Mutating an antibody Fv against an aminopeptidase N C-terminal domain protein

The starting design is an antibody Fv modelled against a largely helical face of its target, an aminopeptidase N C-terminal domain-containing protein from Burkholderiales.

Target sequence: VHVDTFNTVYGNPNRARALVFCFCGANPAQFHAADGSGYSLWAEQVVALDALNPQVAARLARMLERWRAYVPALREPMRGALAAVAGQVGSRDVIEVVRKALG

Starting design: VH: EVQLQQSGAEVVRSGASVKLSCTASGFTYSSFLVHWVKQRPEKGLEWIGWIFSSGQTQYVPKFQGKATMTADTSSNTAYLQLSSLTSEDTAVYYCNALELGGRPPPDYWGQGTLVTVSA VL: DIVMTQSQKFMSTSVGDRVSITCKASQNVNYALAWYQQKPGQSPKLMIYSADFRYTGVPDRFTGSGSGTDFTLTISNMQSEDLADYFCQQTYNIPPTFGAGTKLELK

Predicted starting complex, target first:
Amino acid sequence: VHVDTFNTVYGNPNRARALVFCFCGANPAQFHAADGSGYSLWAEQVVALDALNPQVAARLARMLERWRAYVPALREPMRGALAAVAGQVGSRDVIEVVRKALG
Amino acid sequence: EVQLQQSGAEVVRSGASVKLSCTASGFTYSSFLVHWVKQRPEKGLEWIGWIFSSGQTQYVPKFQGKATMTADTSSNTAYLQLSSLTSEDTAVYYCNALELGGRPPPDYWGQGTLVTVSA
Amino acid sequence: DIVMTQSQKFMSTSVGDRVSITCKASQNVNYALAWYQQKPGQSPKLMIYSADFRYTGVPDRFTGSGSGTDFTLTISNMQSEDLADYFCQQTYNIPPTFGAGTKLELK
Repeated sequence: VHVDTFNTVYGNPNRARALVFCFCGANPAQFHAADGSGYSLWAEQVVALDALNPQVAARLARMLERWRAYVPALREPMRGALAAVAGQVGSRDVIEVVRKALG
Repeated sequence: EVQLQQSGAEVVRSGASVKLSCTASGFTYSSFLVHWVKQRPEKGLEWIGWIFSSGQTQYVPKFQGKATMTADTSSNTAYLQLSSLTSEDTAVYYCNALELGGRPPPDYWGQGTLVTVSA
Repeated sequence: DIVMTQSQKFMSTSVGDRVSITCKASQNVNYALAWYQQKPGQSPKLMIYSADFRYTGVPDRFTGSGSGTDFTLTISNMQSEDLADYFCQQTYNIPPTFGAGTKLELK
């Protein structure tokens, strides 16, 4: 994926919303892969979108908000991804979501 | 378990370029975020930018044109190239990496690479 | 750029003391504030992120607090291995910026 293509998609709220939510919501087996690769992609998108479109970034961040409700094998990967995001983001929208999830 | 090994110290002439490397081992996931940080004793710590393993970058405006970050996921190596070197570029350069996939070890830093720019 | 000010460059302390290091941002940075520890000859280590979350492996005696513009790193029951430089860093705006540091020294 080229950076320019990625930025164009994520700079357009409608396309960025569709692409990100489609991946995270429509591919649960891949999103929750045991190797954590789905959460890695999620974290990258939240961090990248935080400066560009905080409202979309926050909606994406909420997908891991309920990490404590998942099976034990997924909880630590999900918590770790939330912690990685929490250290990298500055927008009020995303920080509120991630702090509530980790608190 | 994550270990970051940075390339060795460099002595380079003013006006030249240098390319530093940062190789990670122990990552569980395919995606990571690498920061590059400049440290001079008298000026403290300065963030240069970050690069995702996907190649997506963000630079501090002061380092636009000075620094170029790239990554090679096949070798788990991030690179920082500094161009048109001046005495102001003499510093220790650190890489810092995070796994983005949900079981982050503590924040990991490379050992630092000293770059000395001679007149 | 957001300027991060650590008003004390040096603090004298003793083992067992409670130590508070302050950091002031030139504008509101919400909770987007980290604390790093750096010992001589070593790279920085993340201690606190998002103002008050302890990073993995950081002892309980380290506590971050504050929001907005005024932040504090508190070390209760100071240990000899805690002697180091401590830097705050905001991640609210690009460029993320660091304070100049506070060095803890024995009395």

Every structure and outcome here reflects a computed view of the interface, not a laboratory measurement. Numbering runs sequentially along each chain rather than by an antibody scheme.

The heavy chain covers target Ser40, Glu44 and Val47 on one helix and Gln88 on another. The light chain lies over target Ala86 and Gly87, the loop at Gly90, and Arg99. Each trial mutates the best design so far, called the reference.

Trial 1. Heavy-chain Leu98 to Trp is paired with light-chain Pro96 to Arg. The leucine, in CDR-H3, rests against target Gln88; the proline, in CDR-L3, has no stable contact. After both mutations, predicted affinity is much higher, and this design becomes the reference. The tryptophan spans target Ala84, Gly87 and Gln88, while the arginine grazes the last two. Fuller coverage of this helix may help, but neither mutation can be credited alone.

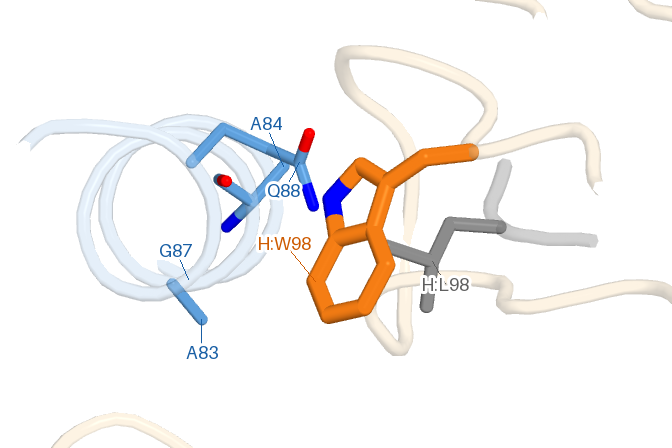
Heavy-chain Leu98 to Trp beside target Ala84, Gly87 and Gln88, with the old side chain gray, the new orange and the target's residues blue. Each close-up shows one of several predicted models, with close polar atoms joined by dashes; the text goes by what most predictions agree on, which may be fewer bonds.

Trial 2. Light-chain Thr91 to Ile changes a CDR-L3 residue that skims target Gly87, Val89 and Gly90. Once it is made, the binder is predicted to grip more tightly, and it becomes the reference. Isoleucine packs against target Gln88 and Val89, suggesting that a nonpolar side chain suits this spot.

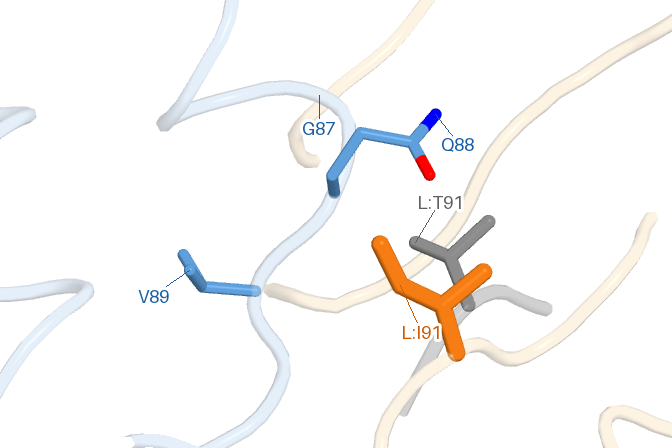
Light-chain Thr91 to Ile, with target Gly87, Gln88 and Val89.

Trial 3. Light-chain Ile91 to Val shortens the side chain lying on target Gln88 and Val89. Predicted affinity is about maintained, and the reference keeps isoleucine. Valine makes only faint contacts, much as threonine does, so nonpolar character may matter more than reach.

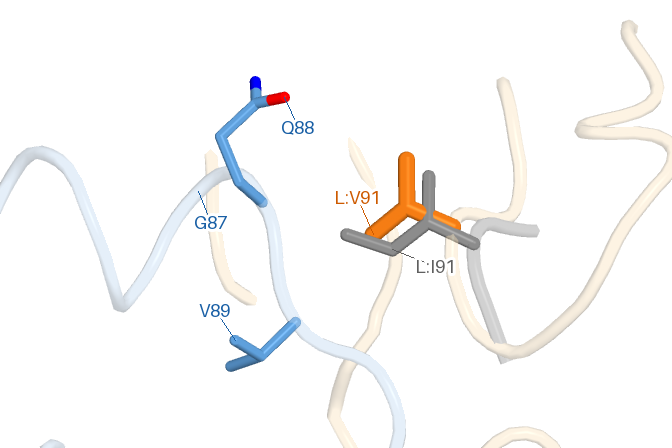
Light-chain Ile91 to Val, with target Gly87, Gln88 and Val89.

Trial 4. Heavy-chain Ser30 to Asn accompanies heavy-chain Gly101 to Leu. The serine brushes target Glu44, and the glycine target Ser40, Ala81 and Ala84. Introduced together, they severely compromise predicted affinity and are dropped. Asparagine has no steady partner, while leucine presses on target Gly36, Ser40, Pro77 and Ala81. Its bulk may disturb the seating of CDR-H3, though the asparagine could also contribute.

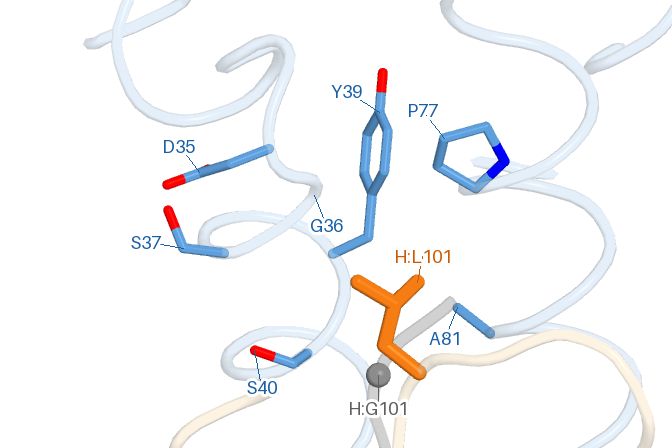
Heavy-chain Gly101 to Leu, with target Gly36, Ser40, Pro77 and Ala81.

Trial 5. Heavy-chain Trp98 to Tyr comes with light-chain Tyr49 to Leu. The tryptophan covers target Ala84, Gly87 and Gln88 and hydrogen-bonds to the Ala84 backbone; the framework tyrosine lies on target Ala86 and Gly87. After these mutations, predicted affinity is much lower, and the reference stands. Both replacements keep their packing partners, but the hydrogen bond disappears and light-chain Phe53 leaves target Arg99 and Leu102. Either smaller side chain might loosen the fit.

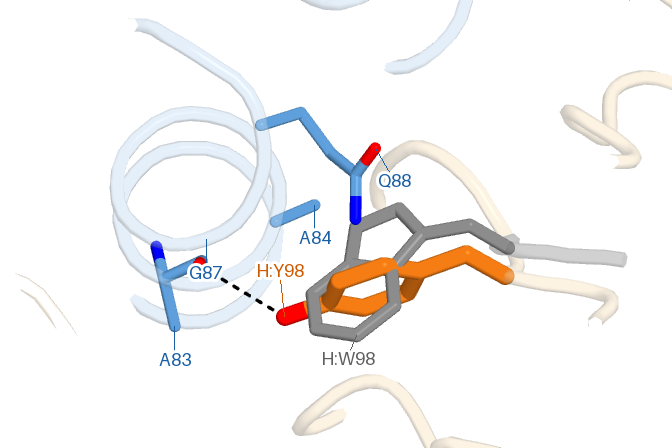
Heavy-chain Trp98 to Tyr, with target Ala84, Gly87 and Gln88.

Trial 6. Light-chain Tyr31 to Arg and light-chain Phe53 to Gly replace rings flanking target Arg99. The tyrosine also touches target Ile95, and the phenylalanine target Ala86 and Leu102. Once both are made, the binder is expected to grip more loosely, so neither is kept. Neither new residue holds a contact. Lost aromatic packing is a likely cause.

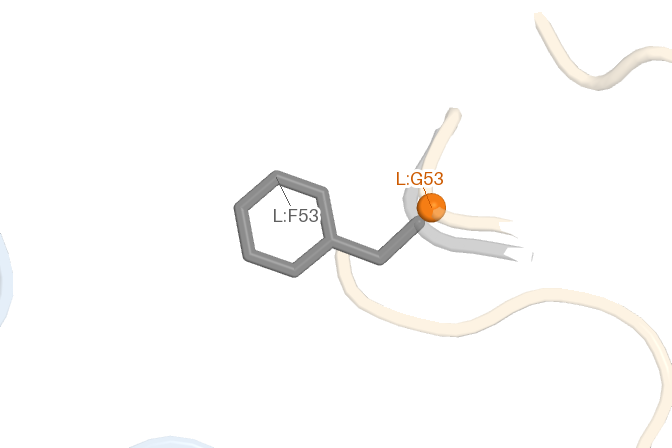
Light-chain Phe53 to Gly, with the old binder laid onto the new pose and no target residue drawn.

Trial 7. Light-chain Tyr49 to Leu now comes alone, replacing the ring over target Ala86 and Gly87. Predicted affinity worsens sharply, and tyrosine stays. Leucine reaches only target Gly87, and heavy-chain Trp98 loses its bond to target Ala84. A broad ring probably fits these small helix residues better than a branched chain. This mutation could by itself account for trial 5.

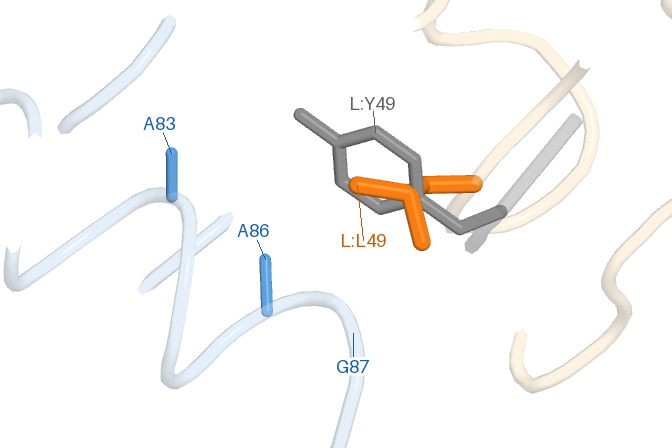
Light-chain Tyr49 to Leu, with target Ala83, Ala86 and Gly87.

Trial 8. Heavy-chain Phe32 to Pro joins heavy-chain Phe52 to His. The first ring has no lasting target contact; the second, in CDR-H2, covers target Val47 and Ala48. Introduced into the binder, the pair greatly reduces predicted affinity and is discarded. Proline meets target Glu44, histidine only grazes it, and heavy-chain Leu33 and His35 lose contacts with target Gln88. Lost hydrophobic cover, a reshaped CDR-H1, or both may be responsible.

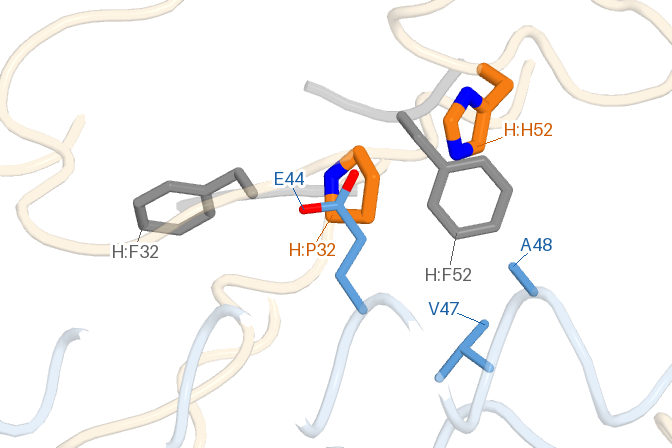
Heavy-chain Phe32 to Pro and Phe52 to His, with target Glu44, Val47 and Ala48.

Trial 9. Heavy-chain Ser53 to Glu is combined with light-chain Tyr92 to Trp. The serine hydrogen-bonds to target Glu44 through backbone and side chain; the tyrosine skims target Gly90. After these mutations, predicted affinity is lower, and the reference is unchanged. Tryptophan spreads over target Gly90, Ser91 and Arg92, but the glutamate finds no partner. Repulsion from target Glu44 is plausible, though not isolated here.

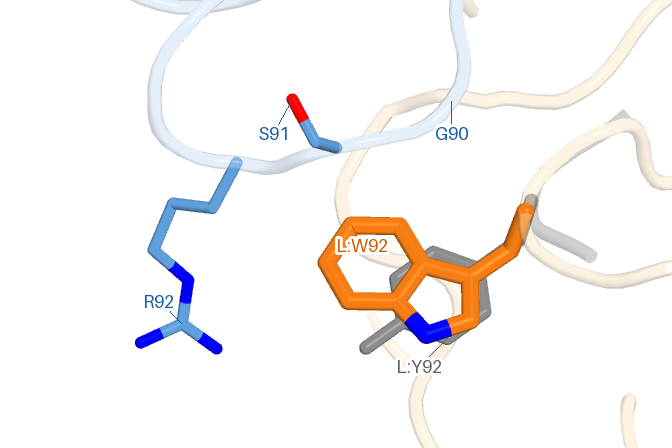
Light-chain Tyr92 to Trp, with target Gly90, Ser91 and Arg92.

Trial 10. Light-chain Tyr31 to Trp comes with light-chain Tyr92 to Arg. The first tyrosine lies on target Ile95 and Arg99, and the second brushes target Gly90. Once both are made, the modelled grip is tighter, giving a new reference. Tryptophan extends the packing to target Glu96, arginine settles on target Gly90, and light-chain Asn30 bonds to that glycine's backbone. The gain may come from the wider ring, the closer loop contact, or both.

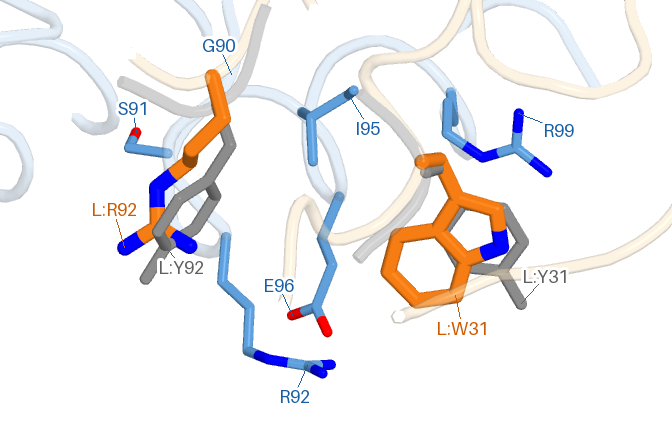
Light-chain Tyr31 to Trp and Tyr92 to Arg, with target Gly90, Ile95, Glu96 and Arg99.

Trial 11. Light-chain Ile91 to Leu moves the branch point of the side chain against target Gln88. Predicted affinity holds roughly level, and isoleucine stays. Leucine lightly touches target Gly87 through Gly90, and light-chain Arg96 loses a hydrogen bond to target Gln88. The position seems to accept several aliphatic shapes.

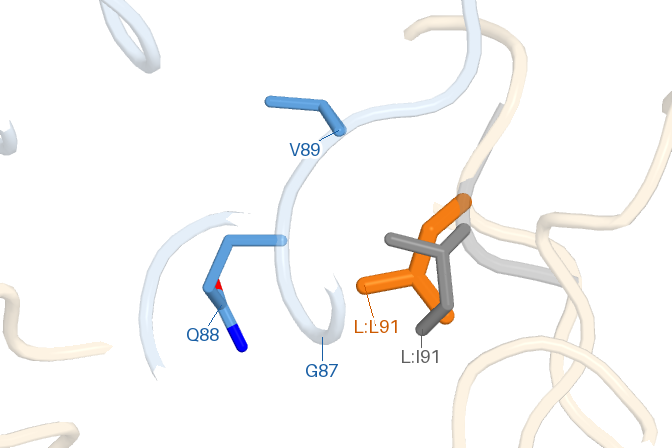
Light-chain Ile91 to Leu, with target Gly87, Gln88 and Val89.

Trial 12. Heavy-chain Ser53 to Ala removes a hydroxyl bonded to target Glu44. Introduced alone, it leaves predicted affinity about conserved, and serine is retained. Alanine scarcely reaches target Glu44, but heavy-chain Ser54 picks up a hydrogen bond to it, which may compensate.

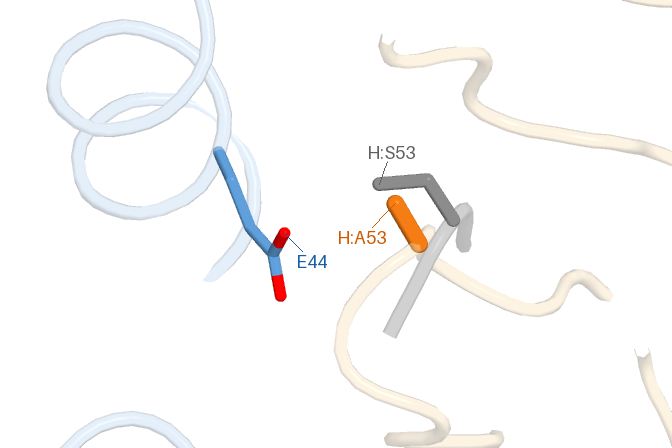
Heavy-chain Ser53 to Ala, with target Glu44.

Trial 13. Heavy-chain Pro104 to Val accompanies light-chain Ser50 to Tyr. The proline grazes target Glu76; the serine hydrogen-bonds to target Arg99. After both mutations, computed affinity is lower, and neither is kept. Valine makes no stable contact, while tyrosine packs against target Ala86, Ile95 and Arg99 and bonds to the target backbone. These richer contacts do not explain the loss.

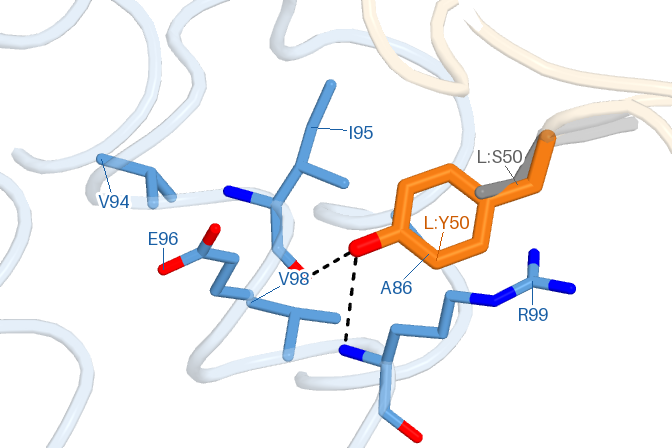
Light-chain Ser50 to Tyr, with target Ala86, Ile95 and Arg99.

Trial 14. Light-chain Asp52 to Ile replaces the CDR-L2 residue forming a salt bridge with target Arg99. Once it is made, the predicted grip is looser, so aspartate stays. Isoleucine only brushes that arginine, and light-chain Ser50 loses its side-chain bond to it. The positive charge probably needs its acidic partner.

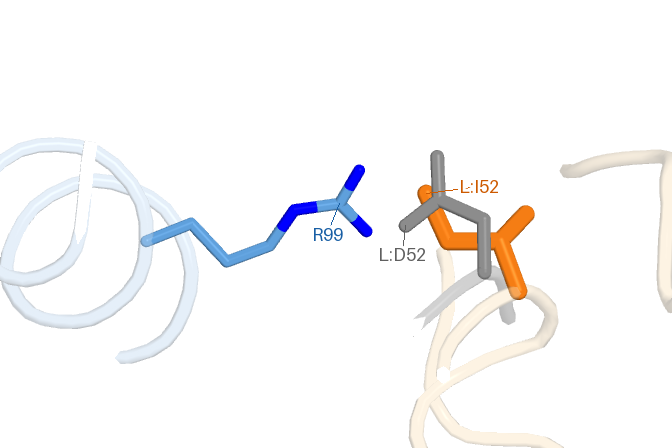
Light-chain Asp52 to Ile, with target Arg99.

Trial 15. Light-chain Asn30 to Thr alters a CDR-L1 residue that bonds to the target Gly90 backbone and leans on target Arg92. Predicted affinity is essentially maintained, and the reference stands. Threonine keeps the packing, while light-chain Arg92 takes over the hydrogen bond, perhaps offsetting its loss.

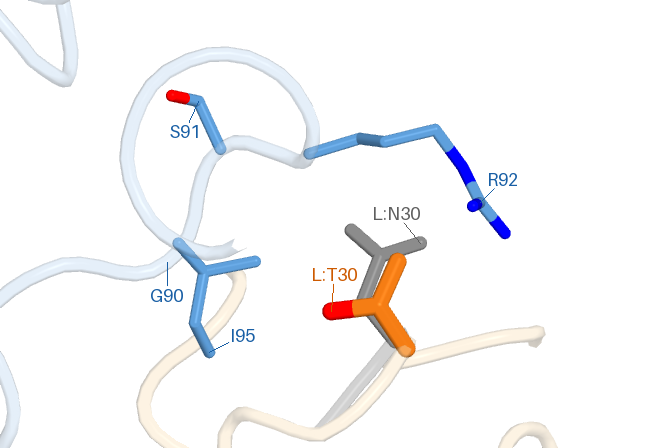
Light-chain Asn30 to Thr, with target Gly90, Ser91 and Arg92.

Trial 16. Heavy-chain Trp98 to Leu restores the starting residue in place of the ring on target Ala84, Gly87 and Gln88. Introduced here, it gives about the same predicted affinity, and tryptophan stays. Leucine still touches target Ala84 and Gln88, without the backbone bond. This hints that light-chain Arg96 matters in trial 1, although the surrounding residues now differ.

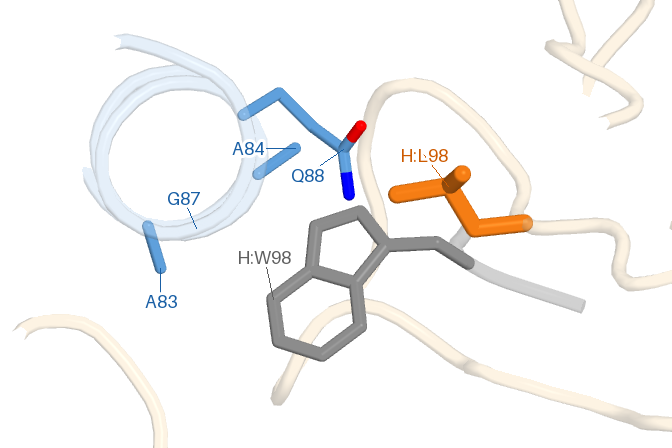
Heavy-chain Trp98 to Leu, with target Ala84, Gly87 and Gln88.

The best design overall comes from trial 10 and is predicted to bind far more strongly than the start. It carries heavy-chain Trp98 and light-chain Trp31, Ile91, Arg92 and Arg96.

Final design: VH: EVQLQQSGAEVVRSGASVKLSCTASGFTYSSFLVHWVKQRPEKGLEWIGWIFSSGQTQYVPKFQGKATMTADTSSNTAYLQLSSLTSEDTAVYYCNAWELGGRPPPDYWGQGTLVTVSA VL: DIVMTQSQKFMSTSVGDRVSITCKASQNVNWALAWYQQKPGQSPKLMIYSADFRYTGVPDRFTGSGSGTDFTLTISNMQSEDLADYFCQQIRNIPRTFGAGTKLELK

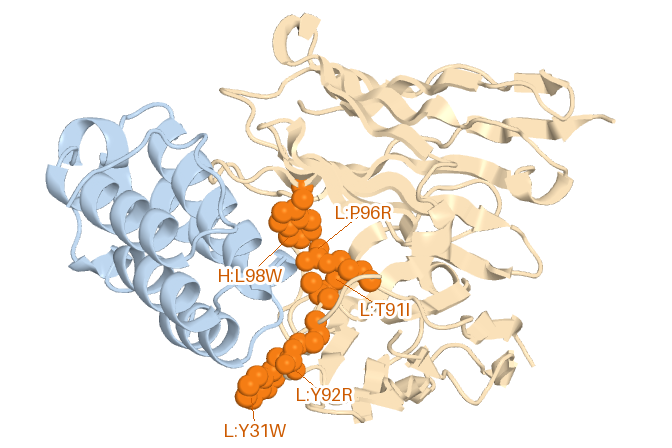
The final complex, with the target pale blue, the binder pale orange and side chains that differ from the start as orange spheres.

The predictions favor a binder that surrounds target Gln88 and its neighbors. Heavy-chain His35 and light-chain Arg96 supply hydrogen bonds, light-chain position 91 prefers an aliphatic residue, and heavy-chain position 98 accepts Trp or Leu. Light-chain Tyr49 is strongly favored over leucine against target Ala86 and Gly87.

Around target Arg99, they favor an acid at light-chain position 52 and aromatic rings at light-chain positions 31 and 53. Target Glu44 appears to need only a nearby hydrogen-bond donor, either heavy-chain Ser53 or Ser54.

With less certainty, because the mutations come in pairs, the predictions argue against bulk at heavy-chain position 101 or light-chain position 50, an acid at heavy-chain position 53, and replacing heavy-chain Phe32 and Phe52. Added contacts alone do not ensure a better predicted fit.